Substitutions in a minibinder against C2CD3

The target was human C2 domain-containing protein 3 (C2CD3).

Target sequence: SSGLLDVGLRYRRSPRTAEGVLAARTVSISVQIIRACGLQAAAKALAEREPALQFSATVGVNASVTTHLSFLPQGEQRRTHPVACSFCPEFSHHVEFTCNLVTQHCSGEACFLAELLEFAEVIFAVYHENTKSASDIISIESCKEYLLGVVKVPTKELLIKRSGITGWY

Starting minibinder: SEKVLIWVRGDDPEKLWEIAKKVLEEARKLGLEVIVEYDPKTGTLIILVTGDSPEELEKAVELAKEIAEKYGAKVEVYRE

Predicted starting complex, target first:
């Protein structure tokens, strides 16, 4: 790919109650979006694709990252704050998805979280955020954000890896 | 309903992964309510068994124990 994203995934149980070891029925899937690099090619491609933006690919992008867990509704996705004017943005962003260990399948049968995680992915979408001030001229064709790239990280190893999953993708 | 907590510990994450898959597969086939949580920090598979009767509860506990012990994992059972 033309860019890399440094992320971490972790599977965390709910805190134990004061009464003992009875586990809660929920867990957290913790996602860290640390940083990106190598966005120069994506910025150049954006500038060529969207000339109306008058975007200068030599300065950097206003990058933000959405995070979506593939078995959750699209409305559950999360977004970092944008990091301005960089080809190597540092996000240092943390997201938690709270999941039930047992959930309802669309067929009405119970579905265990482990079964979902075996084939699921965390989907990261990296965007350039089109910014404007209150004094800027309104452009009819302006979009608020432009896709730079997509990274998909499988979740199945979260079931057994002690430290979770981390690295560049 | 009654609840039993089973802690499964082992040195091999691959074996813990197989235990989790098998417990979930067998529980679904038998209509048993079993919830599996994995704590990667301690390498512990936590199996929560919920039953409406003592007989149903013990059936699910025995299933989970048999699967875990087949893979050589350490098993601890906590009953209320």
């Amino acid at each position: 790919s033309s860019g890399l994203l440094d992320v971490g995934l972790r599977y965390r149980r709910s805190p134990r109650t004061a009464e003992g070891v009875l586990a809660a029925r929920t867990v957290s899937i913790s996602v860290q979006i640390i940083r990106a690099c190598g966005l120069q090619a994506a910025a150049k491609a954006l500038a060529e694709r969207e000339p109306a933006l008058q975007f200068s690919a030599t300065v950097g992008v206003n990058a933000s990252v959405t995070t979506h867990l593939s078995f959750l509704p699209q409305g559950e996705q999360r977004r970092t704050h944008p990091v301005a004017c960089s080809f190597c943005p540092e996000f240092s962003h943390h997201v938690e998805f709270t999941c039930n260990l047992v959930t309802q399948h669309c067929s009405g049968e119970a579905c265990f979280l482990a079964e979902l995680l075996e084939f699921a992915e965390v989907i990261f979408a990296v965007y350039h955020e089109n910014t404007k001030s209150a004094s800027d001229i309104i452009s009819i064709e302006s979009c608020k954000e432009y896709l730079l790239g997509v990274v998909k990280v499988p979740t199945k190893e979260l079931l057994i890896k002690r430290s979770g999953i981390t690295g560049w993708y | 309903s009654e609840k039993v907590l089973i802690w499964v510990r082992g040195d091999d994450p691959e074996k813990l992964w197989e235990i989790a898959k098998k417990v979930l597969e067998e529980a679904r086939k038998l209509g048993l309510e079993v919830i599996v949580e994995y704590d990667p920090k301690t390498g512990t598979l936590i199996i929560l068994v919920t039953g409406d009767s003592p007989e149903e509860l013990e059936k699910a506990v025995e299933l989970a124990k048999e699967i875990a012990e087949k893979y050589g994992a350490k098993v601890e059972v906590y009953r209320e």

None of these binders was made or assayed, so the structures and binding effects are all predictions.

The first design was D11L+P13W+E33Y, in a loop, the first helix and the second strand of the binder. The starting protein could not be placed reliably on the target, so the old residues had no assignable partners. The design scored just as poorly, and its added hydrophobic surface produced no convincing complex. The start remained the baseline.

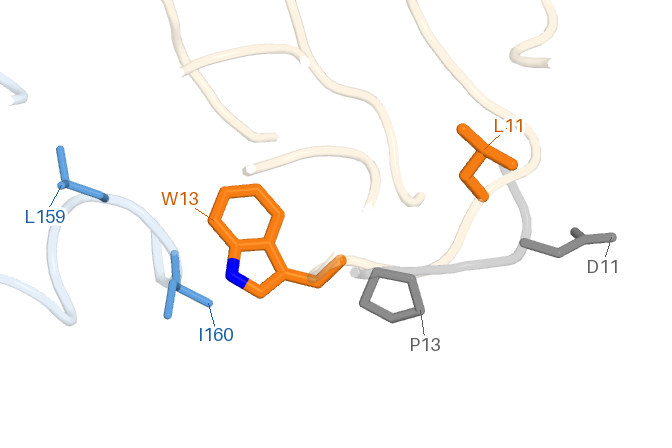
P13W and D11L near target Leu159 and Ile160, with the old binder overlaid on the new pose, old side chains gray, new ones orange and target residues blue. These views use one predicted model apiece and draw its polar contacts as dashes; only those that persist from model to model count as bonds in the text.

L5F+W7Y+Y78R changed the first and fourth strands, again at residues without defined contacts. It scored no differently from the baseline, and the binding mode stayed unresolved.

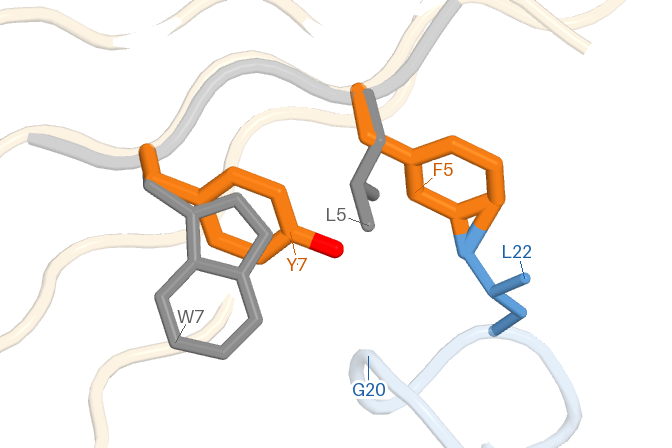
L5F and W7Y near target Gly20 and Leu22, with the old binder superposed on the new pose.

P40Q replaced a loop proline, also without a known partner, with a more flexible polar residue. The result was equally poor, with still no dependable placement.

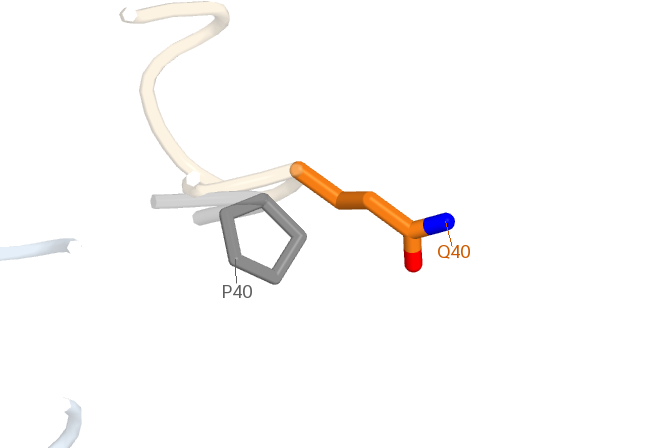
P40Q with the old binder overlaid on the new pose and no target residue near enough to draw.

E33W exchanged the second-strand glutamate, which had no assignable contact, for a large aromatic residue. This substitution was expected to enhance affinity greatly, and it became the baseline. The binder now took up a defined position, with Trp33 against target His81 and Pro82. A broad indole face can lie against both histidine and proline rings, and it probably supplied an anchor that a flexible carboxylate could not.

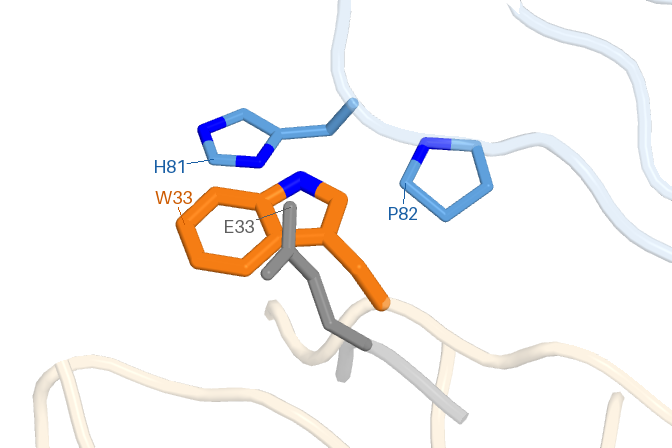
E33W beside target His81 and Pro82, with the old binder superposed on the new pose.

Next came L5F+W7Y+E37T. In the baseline, binder Leu5 touched target Ile140 and binder Trp7 touched target Ile138. Glu37, on the second strand, lay against target Asn130 and Thr131, hydrogen bonding to the latter's backbone and side chain. The design scored about level with the baseline and was not kept. The binder shifted, bringing Phe5 onto target Thr131 and leaving Tyr7 without a lasting partner. Thr37 preserved the packing and the backbone hydrogen bond, while binder Lys3 and Leu48 lost their contacts. Gains and losses may have cancelled.

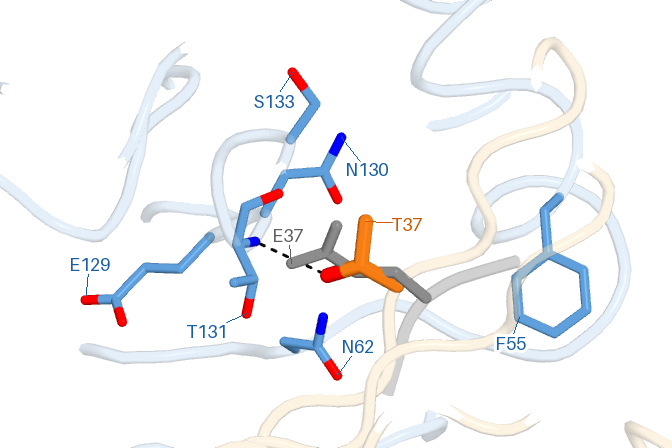
E37T among target Phe55, Asn62, Glu129, Asn130, Thr131 and Ser133.

L5F+D11M altered the leucine that touched target Ile140 and a loop aspartate with no persistent contact. It scored far below the baseline, and the complex was no longer well defined. With no contacts to inspect, the loss could not be traced to either substitution.

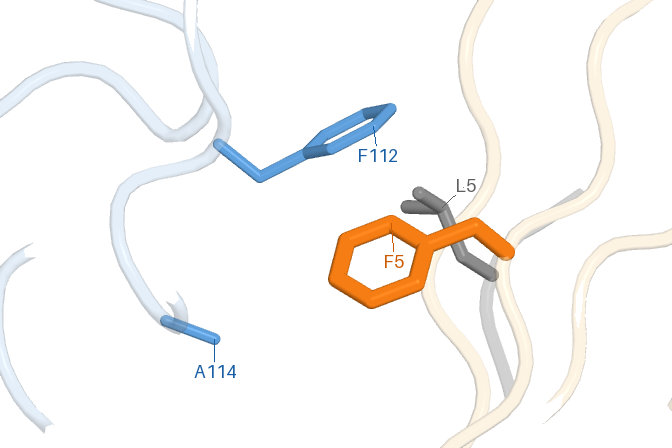
L5F near target Phe112 and Ala114, with the old binder overlaid on the new pose.

In W7Y+D12S+P13W, only Trp7 of the replaced binder residues had a steady partner, target Ile138. The modelled interaction got much weaker, and again the binder had no credible placement. Shrinking the tryptophan may have mattered, although an earlier design had contained Tyr7 at no net cost.

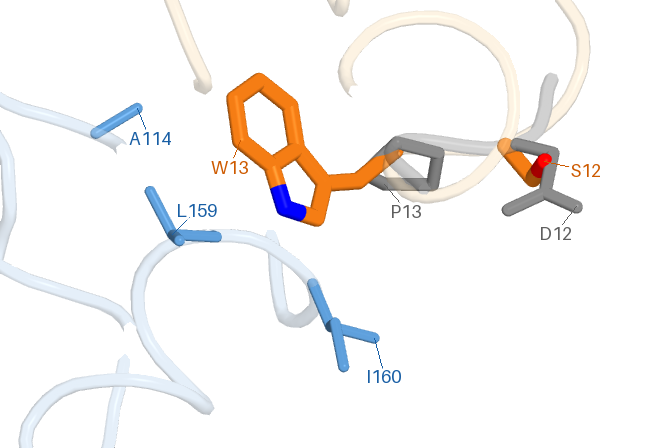
P13W and D12S near target Ala114, Leu159 and Ile160, with the old binder superposed on the new pose.

L5F+L24I+E37T revisited binder Leu5, on target Ile140, and binder Glu37, on target Asn130 and Thr131. It also changed Leu24 of the first helix, which rested on target Ala84 and Cys85. This design was superior by the score, and all three substitutions joined E33W in the baseline. Phe5 reached both Thr131 and Ile140 of the target, Ile24 kept the leucine's partners, and Thr37 retained its packing and the bond to the target Thr131 backbone. Binder Leu45 and Ile46 picked up target Phe55 and Thr131, respectively, as binder Lys3 and Leu48 let go. Compared with L5F+W7Y+E37T, the advantage could have come from adding Ile24, keeping Trp7, or both.

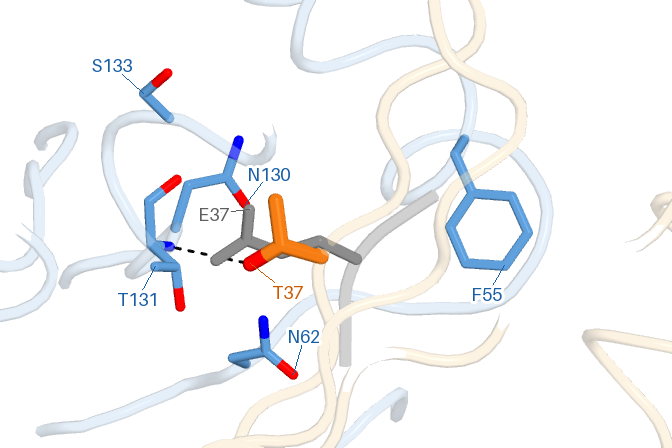
E37T with target Phe55, Asn62, Asn130, Thr131 and Ser133.

W33Y+V49I replaced the tryptophan on target His81 and Pro82, along with a third-strand valine that made no regular target contact. The design was expected to reduce affinity sharply. Yet Tyr33 touched the same residues, binder Asp39 gained hydrogen bonds to the backbone of target Ala134 and Ser135, and binder Thr42 met that serine too. The contacts therefore did not explain the loss. The smaller ring may have covered its patch less well, or Ile49 may have crowded the binder's core.

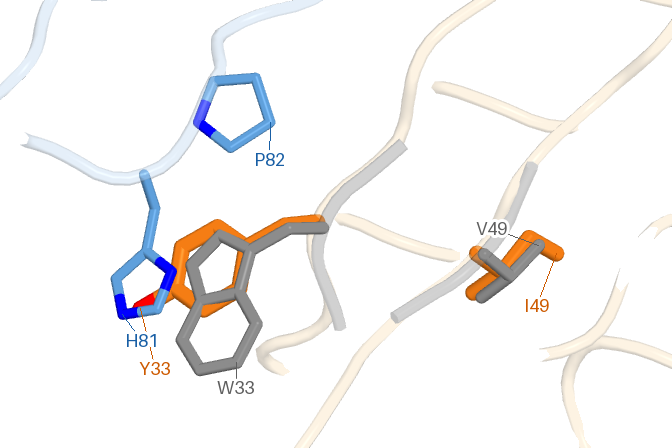
W33Y and V49I, shown with target His81 and Pro82.

L45Y put an aromatic ring where a third-strand leucine met target Phe55. Predicted affinity was essentially unchanged, and the baseline kept leucine. Tyr45 held the same partner while contacts elsewhere came and went, suggesting that either side chain offered enough nonpolar surface.

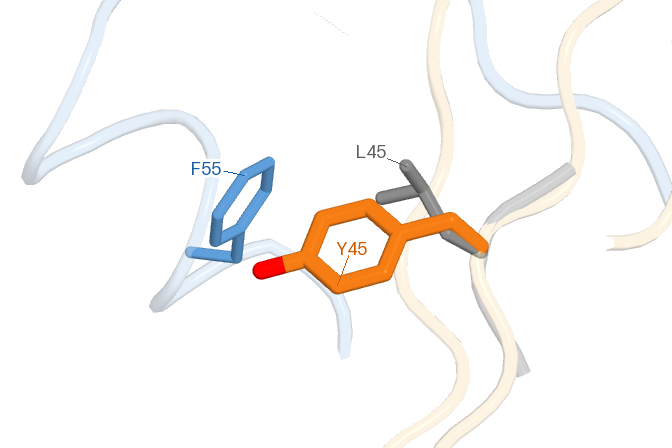
L45Y beside target Phe55.

D12S+P13W changed the entry to the binder's first helix, where neither old residue engaged the target consistently. The modelled interaction got slightly stronger, and the pair was carried forward. Trp13 lay against Phe55 and Val59 on a target helix, while Ser12 had no stable partner. Binder Lys3 also gained a hydrogen bond to target Ser142, and binder Val36 reached target Phe55. Extra cover over this hydrophobic patch was a plausible cause, though P13W was never tried alone. The same pair had fared badly alongside W7Y on an earlier baseline, so context seemed to matter.

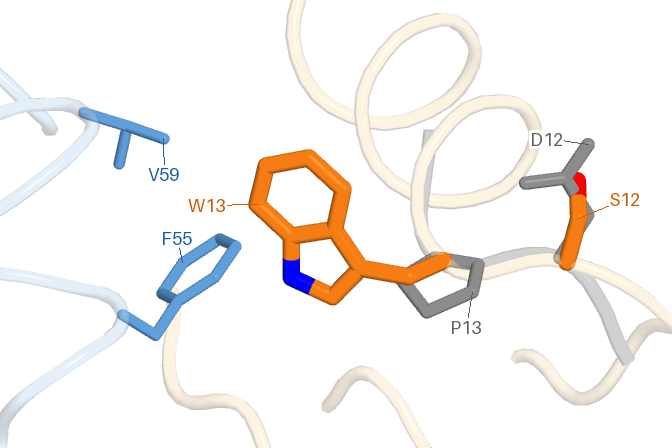
P13W and D12S with target Phe55 and Val59.

W7Y+W13F+Y78R followed. Binder Trp7 by now touched target Ala134, Trp13 covered target Phe55 and Val59, and Tyr78 had no sustained contact. The design was far inferior by the score. The binder adopted a different pose, with Tyr7 on target Pro73 and neither Phe13 nor Arg78 steadily engaged. Trimming both tryptophans may have undermined the previous arrangement, but the new charge could also have contributed.

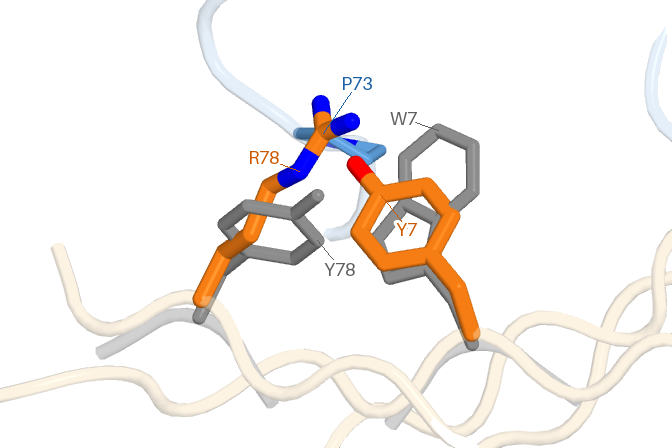
W7Y and Y78R with target Pro73, the old binder overlaid on the new pose.

W17L changed a first-helix tryptophan that contacted target Phe55, Val59 and Cys85. It scored far below the baseline, and no trustworthy pose remained. The indole had bridged a helix and a strand of the target, and leucine, though hydrophobic, was probably too small to span them.

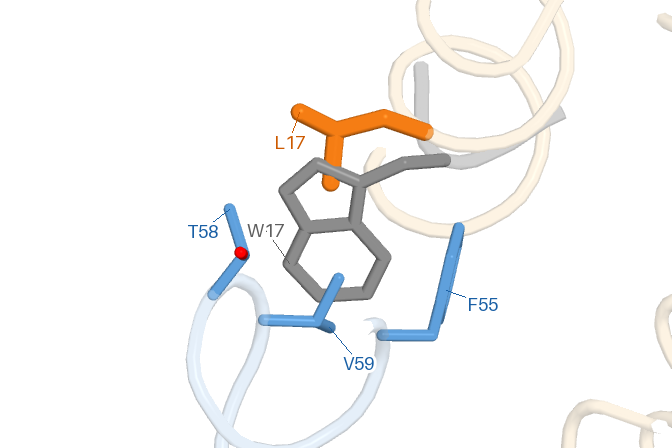
W17L near target Phe55, Thr58 and Val59, with the old binder superposed on the new pose.

W7L made the same exchange at the first-strand tryptophan on target Ala134. The modelled interaction was about as strong as before, and the baseline stood. Leu7 and Phe5 of the binder both met target Ile137, although Phe5 left target Thr131. Binder Lys3 moved its hydrogen bond from target Ser142 to the Ile140 backbone, and binder Asp39 bonded to target Ser133. This part of the interface seemed able to rearrange around a smaller side chain.

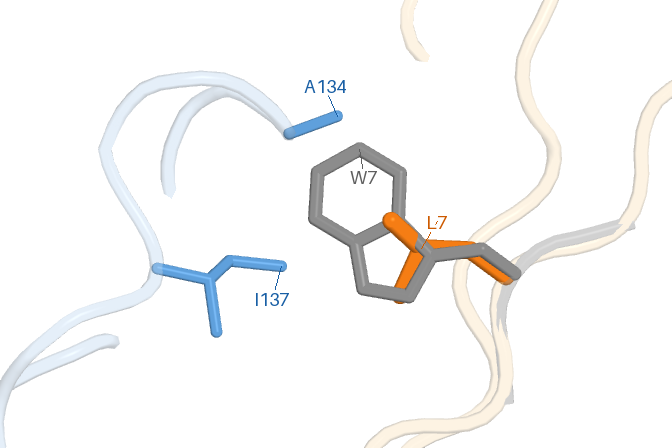
W7L with target Ala134 and Ile137.

The best design overall was L5F+D12S+P13W+L24I+E33W+E37T, which scored far above the start and had a confidently predicted interface.

Final sequence: SEKVFIWVRGDSWEKLWEIAKKVIEEARKLGLWVIVTYDPKTGTLIILVTGDSPEELEKAVELAKEIAEKYGAKVEVYRE

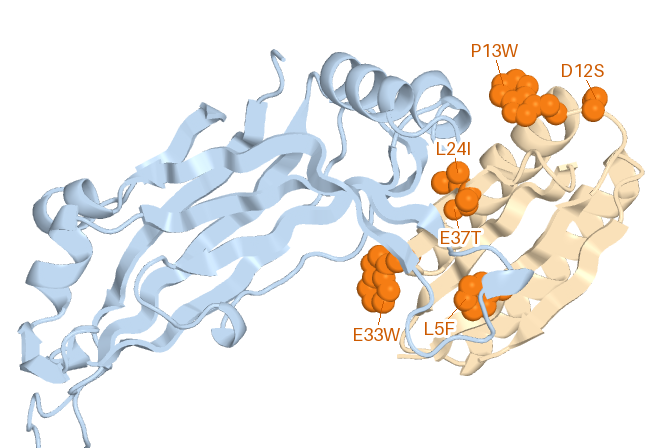
The whole final complex, with the target pale blue, the binder pale orange and side chains that differ from the start as orange spheres.

Above all, the predictions favored tryptophan at binder position 33, against target His81 and Pro82, and at position 17, across target Phe55, Val59 and Cys85. Single substitutions supported both. Hydrophobic binder residues filled in around them, with Trp13, Val36, Tyr38 and Leu45 on target Phe55, and Ile24 and Val34 on target Ala84. Position 45 accepted tyrosine about as well as leucine.

The binder's second strand carried much of the remaining interface. Ile35 nestled against target Asn62, Pro82, Glu129 and Asn130, and the Val36 backbone hydrogen bonded to that Asn62. In the final model, Thr37 bonded to both the backbone and side chain of target Thr131, which binder Phe5, Ile46 and Leu48 also touched, suggesting a preference for a polar partner amid nonpolar packing. Binder position 7 tolerated either tryptophan or leucine.

The clearest thing to avoid, by these predictions, was shrinking binder Trp17 to leucine. Designs with smaller rings replacing Trp33 or Trp13, or with methionine at position 11, also did badly, and none with Tyr7 improved on its baseline, but those substitutions always came with others and could not be blamed individually.